The starting design is a 70-residue helical minibinder, modelled against a bacterial type II toxin-antitoxin system toxin of the RelE/ParE family, or possibly one domain of it.

Target: MKILHNKRRIQRTKRFARDIKKISESVQKEAFQISQKLADDIFHASLNVCSMTGLKGIYRVVIKKDYRMIFSFDRENLYLLRIGHRKDIYRKMEL

Starting design: DDDDEDDDEDAELAKNPAARRLVRRIVRLFRRAKRAIRRAVRRGDLTKDEGQQIFIIAFLRKDLLVDALQ

Computed backbone of the complex, before any changes:
């Protein structure tokens, strides 16, 4: 496993960059720490990672109880897509 | 409203004028798809849960397409 394991490179979409500016510095720091853990091991036991409702390849992780970070990944990269408060982040995705 | 503001921001960040035009087209198609999904749910052609799931997929894929043009 470790012989084939490469730490994934963290890629941030421009939408994610805009999202991060709207949240507190405390949440930003926690998101950074969690993103580093995800880059090492997507399914690290300390992380609350779930697939999003039947969406192949799209996941979310919990940050400080009330925040969510939405991401995808492939073999080489971790793609940070969205971040925000649970009450807000899904509002834009609500039909 | 909020959707319109996000769409304007996305197009303004496009890497060049041709990309900006394509972003606007992608966003326009996405808005049409959202309305079509809403209508299908109202008619009962889709359940509420099915419509919501399809929309989340479309929304996140639209964001990835737009990002590639920025």
């Amino acid at each position: 496993m470790k012989i084939l394991h490469n730490k994934r490179r963290i890629q941030r979409t421009k939408r994610f960059a805009r999202d991060i500016k709207k949240i507190s510095e405390s949440v930003q720091k926690e998101a950074f720490q969690i993103s580093q853990k995800l880059a090492d091991d997507i399914f690290h036991a300390s992380l609350n990672v779930c697939s999003m409702t039947g969406l192949k390849g799209i996941y979310r992780v919990v940050i400080k109880k009330d925040y969510r970070m939405i991401f995808s990944f492939d073999r080489e990269n971790l793609y940070l897509l969205r971040i925000g408060h649970r009450k807000d982040i899904y509002r834009k995705m609500e039909l | 409203d909020d959707d319109d503001e996000d769409d304007d921001e996305d197009a303004e960040l496009a890497k060049n004028p041709a990309a900006r035009r394509l972003v606007r087209r992608i966003v326009r198609l996405f808005r049409r798809a959202k309305r079509a999904i809403r209508r299908a749910v109202r008619r009962g052609d889709l359940t509420k849960d099915e419509g919501q799931q399809i929309f989340i997929i479309a929304f996140l894929r639209k964001d990835l397409l737009v990002d590639a043009l920025q």

The binder's acidic helix 1 faces the target's basic R15, R18, R91 and K92, while helix 2 rests against target L95. Helix 3 lays hydrophobic side chains on target L55, I58, L81 and M93, with polar contacts on either side. Every structure and binding effect described here is computed, and none is measured. Each trial is compared with the incumbent, the best design up to that point.

Trial 1 combines R38K and Q52N. Binder R38 lies against target L95, and binder Q52 contacts target E94 and hydrogen-bonds to the backbone of M93 and L95. Predicted affinity is lower, and the variant cannot be placed reliably. The shorter asparagine may fall short of the backbone, though either substitution could be responsible.

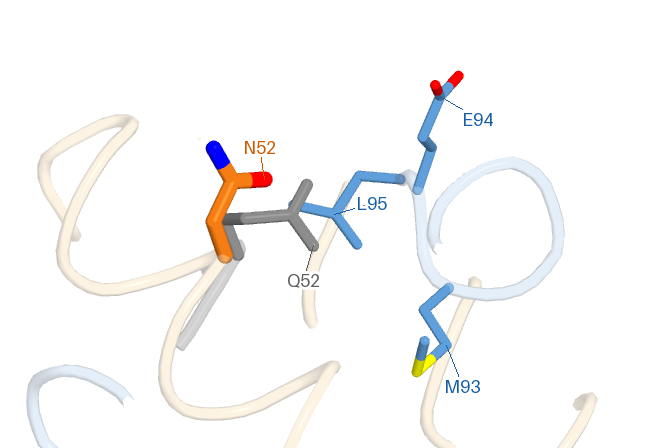
Q52N beside target M93, E94 and L95, with the old side chain gray, the new one orange and target residues blue. Here and below, any dashes link polar atoms that lie close in one sampled model; a bond that most other predictions lack is treated as absent in the text.

Trial 2 changes the same backbone-binding glutamine alone, with Q52D. Predicted binding is reduced, and the pose is uncertain. Aspartate is shorter, cannot donate hydrogen bonds from its side chain, and would bring negative charge near target E94. Reach is plausibly the problem it shares with asparagine.

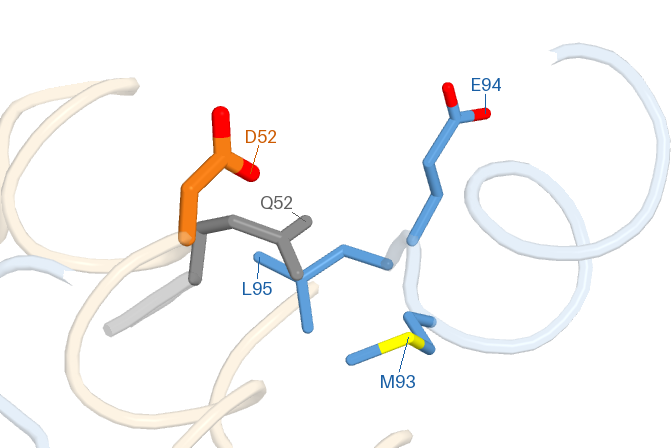
Q52D with target M93, E94 and L95.

Trial 3 pairs V41F with I56T. Binder V41 only grazes target L95, whereas I56 sits against target L55 and M93. The predicted effect is negative, with no dependable model of the complex. Threonine may be too small and polar for this greasy patch, or phenylalanine too bulky at the edge.

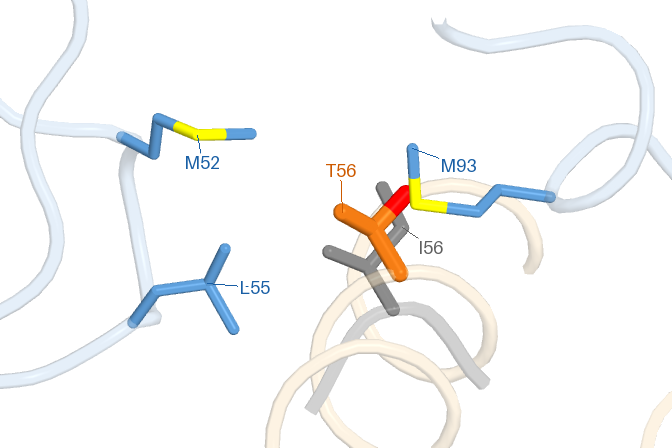
I56T with target M52, L55 and M93.

Trial 4 makes V41L and L60I, changing the valine at the fringe of target L95 and a leucine that contacts target I58 and M93. Predicted affinity decreases, and no clear binding mode emerges. Both substitutions stay hydrophobic, which suggests a problem of shape at one site or both.

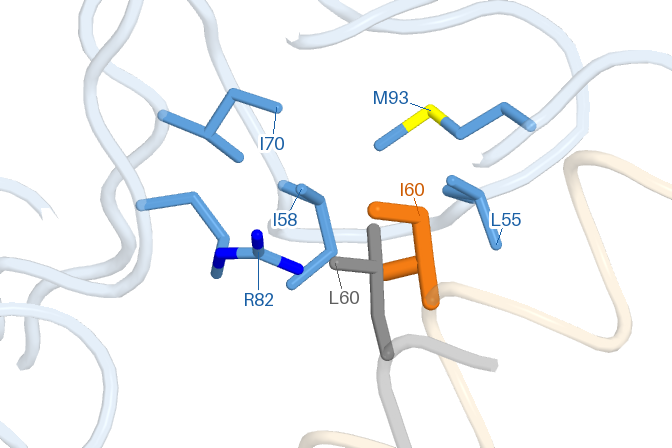
L60I with target L55, I58, I70, R82 and M93.

Trial 5 is D63E, lengthening a binder aspartate that forms a salt bridge with target R82. This is predicted to impair binding, and the placement is unreliable. Since the charge is preserved, the extra methylene probably puts the carboxylate in a less suitable position.

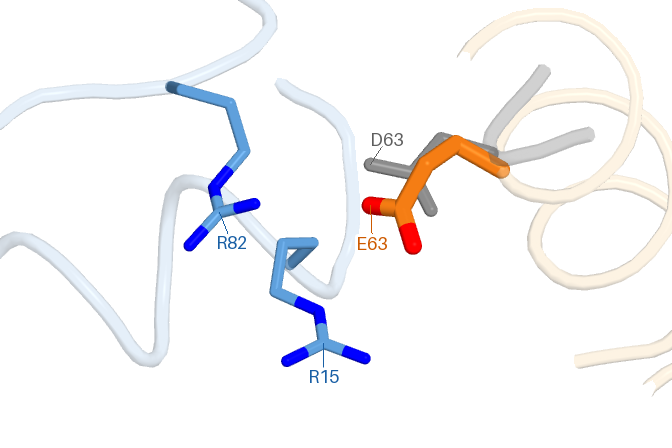
D63E with target R15 and R82.

Trial 6 is D2M, at a helix 1 aspartate that pairs with target R91. Predicted affinity is higher, and the variant becomes the incumbent. The methionine only brushes R91. Elsewhere, binder Q53 gains contact with target G54, and binder Q70 loses a backbone hydrogen bond to target K14. These changes do not readily explain the gain, but the original salt bridge appears dispensable.

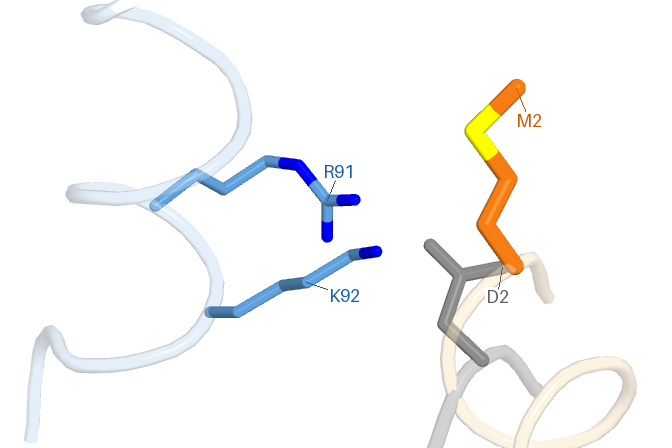
D2M with target R91 and K92.

Trial 7 brings together Q53H and L60Y. In the incumbent, binder Q53 lies over target G54 and L55, and L60 meets target I58. Predicted affinity is much lower, with no trustworthy pose. Tyrosine may crowd the space that leucine fills, although the histidine could also contribute.

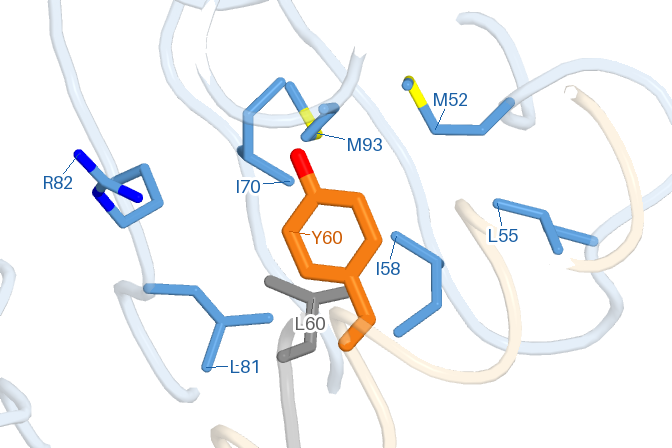
L60Y with target M52, L55, I58, I70, L81, R82 and M93.

Trial 8 combines Q53L with F55L, altering the glutamine over target G54 and L55 and a phenylalanine that covers target M93, E94 and L95. Predicted binding is reduced. The leucine at binder position 53 makes only glancing contact with target T53 and L55, while the one at 55 keeps the ring's partners. Helix 2 contacts shift too: binder K34 and I37 leave target L95, V41 engages it, and R38 hydrogen-bonds to the target's E94 backbone. Looser packing at either substituted site could account for the loss.

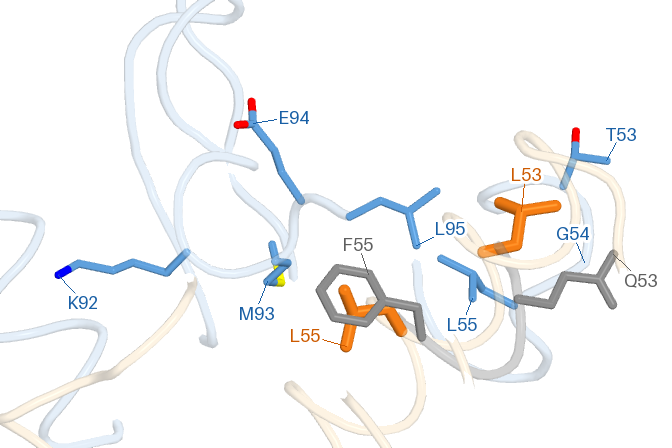
F55L and Q53L with target residues T53 to L55 and K92 to L95.

Trial 9 is D6N, at a binder aspartate that now forms salt bridges with target K22 and K92. Predicted affinity decreases sharply, and the variant has no well-defined pose. Asparagine is nearly the same size but neutral, so the negative charge is probably what this basic site needs.

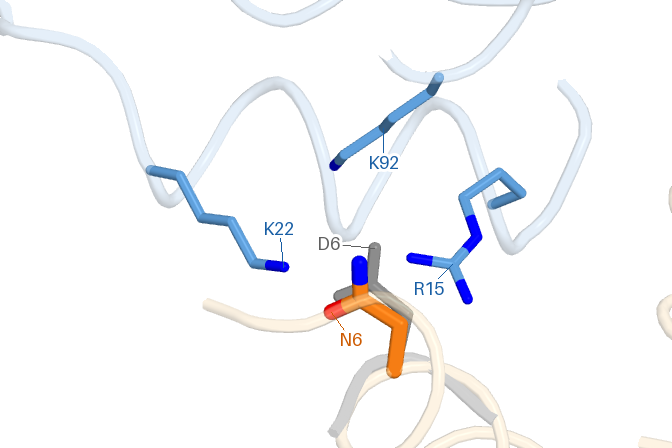
D6N, with the variant superimposed on the earlier design's pose, beside target R15, K22 and K92.

Trial 10 tests I56L, where the binder's isoleucine nestles against target L55 and M93. The predicted effect is strongly negative, and the complex cannot be modelled with confidence. The two residues are isomers, so the position of the branch seems to matter, beyond hydrophobicity alone.

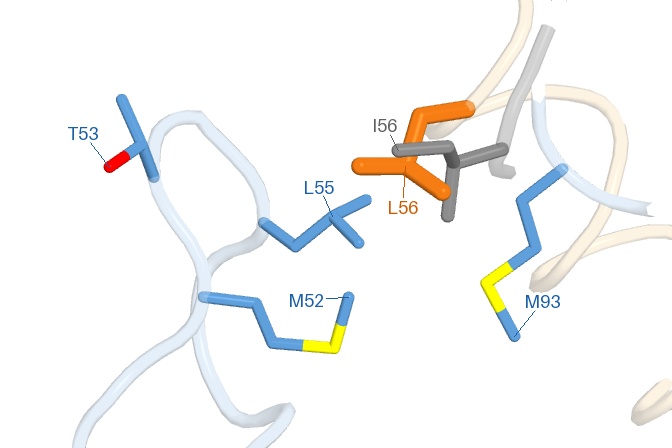
I56L with target M52, T53, L55 and M93.

Trial 11 joins E9D and F59Y. Binder E9 is paired with target K22, and F59 lies against target R82, K92 and M93. Predicted affinity is lower, and the arrangement is uncertain. The shorter acid may lose reach, or the added hydroxyl may lack a partner; the trial cannot separate these.

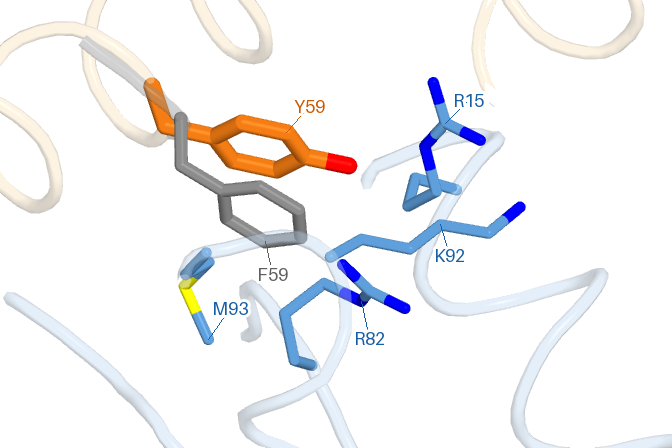
F59Y with target R15, R82, K92 and M93.

Trial 12 makes F55L and F59Q, replacing the two binder rings that together cover target R82 and K92 through L95. The pair is predicted to impair binding severely, and no reliable pose is found. Losing so much flat, nonpolar surface around target M93 is a likely cause, with each substitution's share unknown.

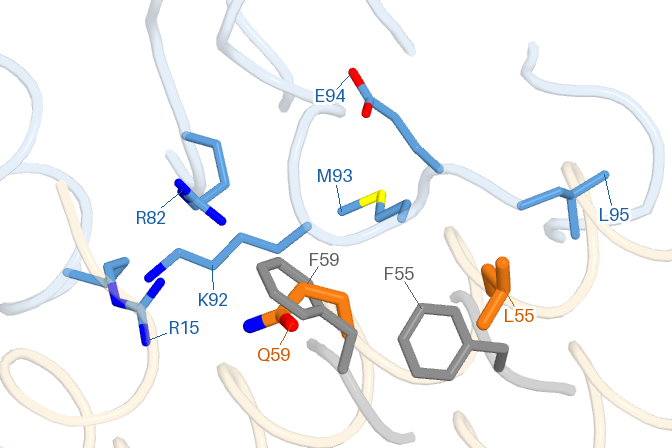
F55L and F59Q with target R15, R82 and K92 to L95.

Trial 13 is L13Q, at a helix 1 leucine resting on target R18. Predicted binding is improved, so the substitution joins D2M in the incumbent. The glutamine touches R18 only lightly. A polar side chain may suit these charged surroundings better, though no new bond accounts for the gain.

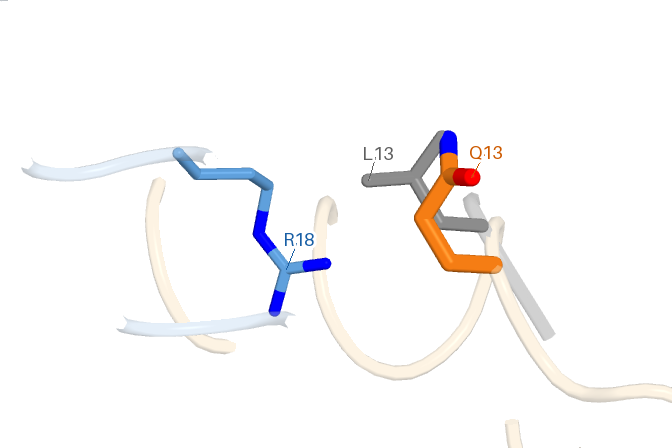
L13Q with target R18.

Trial 14 couples Q53A with D63E. Binder Q53 contacts target L55, and D63 holds its salt bridge to target R82. Predicted affinity is far lower, with the binding mode unresolved. D63E was already unfavorable alone in the starting design, and trimming Q53 may add a loss of packing.

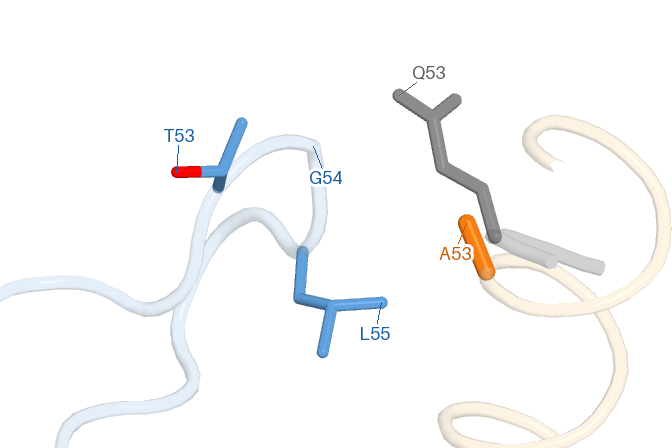
Q53A with target T53, G54 and L55.

Trial 15 combines F59W and A68P. Binder F59 contacts target R82, K92 and M93, while A68, near the end of helix 3, has no consistent partner. Predicted affinity increases substantially, and both substitutions are carried forward. Tryptophan keeps the same three partners, and proline makes no lasting contact. Binder D6 gains a salt bridge to target R82, and binder L60 and D63 gain contacts with target L81 and R15, respectively. Binder E9 loses packing against target R18, as does I56 against target M52. The broader ring plausibly covers the methionine and the long basic side chains better, but proline could contribute by reshaping the helix end.

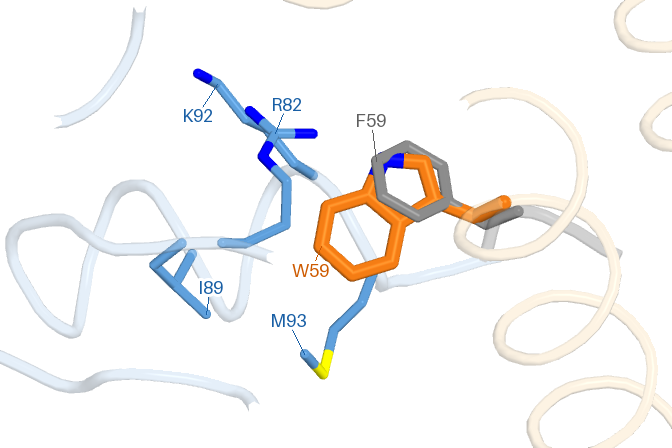
F59W with target R82, I89, K92 and M93.

Trial 16 returns to I56L in the tryptophan-containing incumbent, where the isoleucine still meets target L55 and M93. Predicted binding is greatly reduced. Leucine keeps both partners, but binder K34 and Q53 lose their contacts with target L95 and L55, and binder D67 loses a salt bridge to target K14. Binder D4 reaches target K92, while D6 pairs with target K22 but also approaches the like-charged target D19. Leucine's different shape may shift how the whole binder sits.

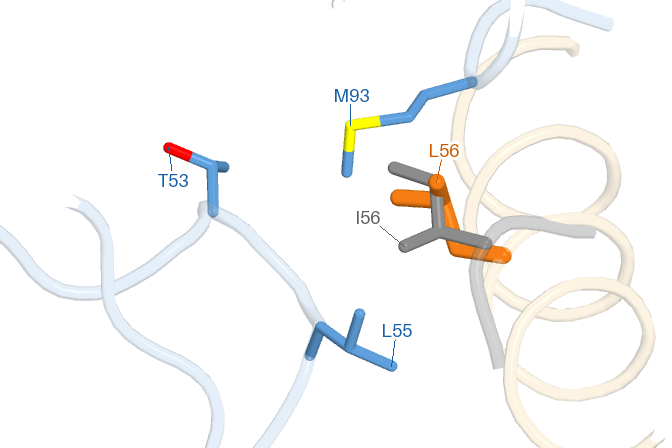
I56L with target T53, L55 and M93.

Trial 17 makes E9R and Q70E. Binder E9 now forms salt bridges with target R15, R18 and K22, and Q70 contacts target K14 and hydrogen-bonds to R18. The predicted effect is large and negative, leaving no credible pose. Arginine facing three positive residues is the likelier cause, although neither substitution is tested alone.

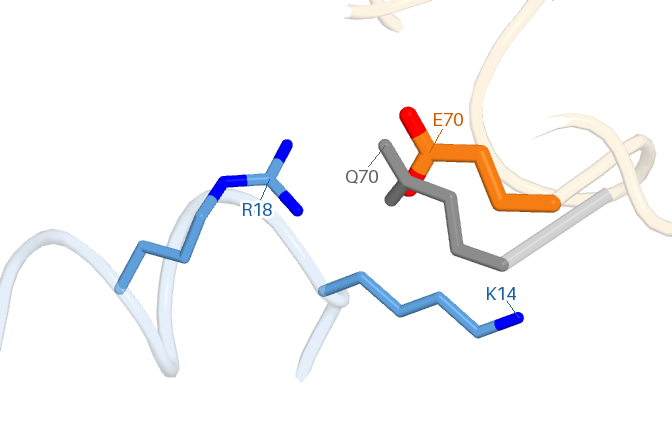
Q70E with target K14 and R18.

Trial 18 is M2E, at the binder methionine now lying against target R91. Predicted binding is essentially unchanged, and the incumbent stays. Glutamate finds no persistent partner. Since it does about as well as methionine, the earlier gain from D2M is unlikely to come simply from removing charge or adding hydrophobic contact.

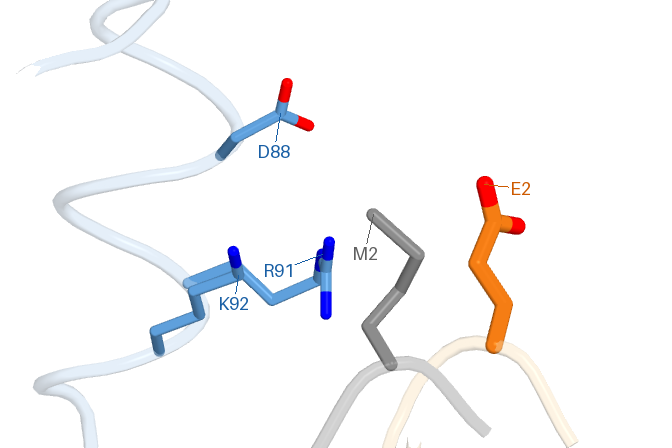
M2E with target D88, R91 and K92.

The best design overall is that of trial 15, carrying D2M, L13Q, F59W and A68P. Its predicted affinity is much higher than the starting design's, and its interface is modelled with confidence.

Final design: DMDDEDDDEDAEQAKNPAARRLVRRIVRLFRRAKRAIRRAVRRGDLTKDEGQQIFIIAWLRKDLLVDPLQ

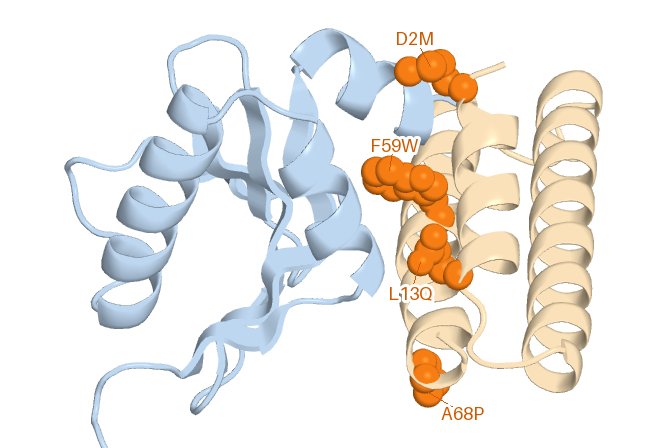
The final complex, with the target pale blue, the binder pale orange and side chains that differ from the start as orange spheres.

Against this target, the predictions favor a closely fitted hydrophobic face on helix 3. Binder I56 belongs against target L55 and M93, where even leucine is costly. Aromatic rings at binder positions 55 and 59 cover target K92 through L95 and R82, and binder L60 meets target I58, I70 and L81. The evidence for those three positions comes from paired substitutions, including the tryptophan at 59, which arrives with P68.

Around this face, the predictions favor polar side chains of the right length and charge: binder Q52 for the backbone of target M93 and L95, and binder D63 for target R15 and R82. Helix 1 should keep acids facing the target's basic surface, most clearly D6 and probably E9 and the untested D10. At the periphery, binder position 13 prefers glutamine to leucine, and position 2 accepts methionine or glutamate. The changes to avoid are neutralizing D6, shortening Q52, lengthening D63, reshaping I56 and, probably, placing positive charge at position 9.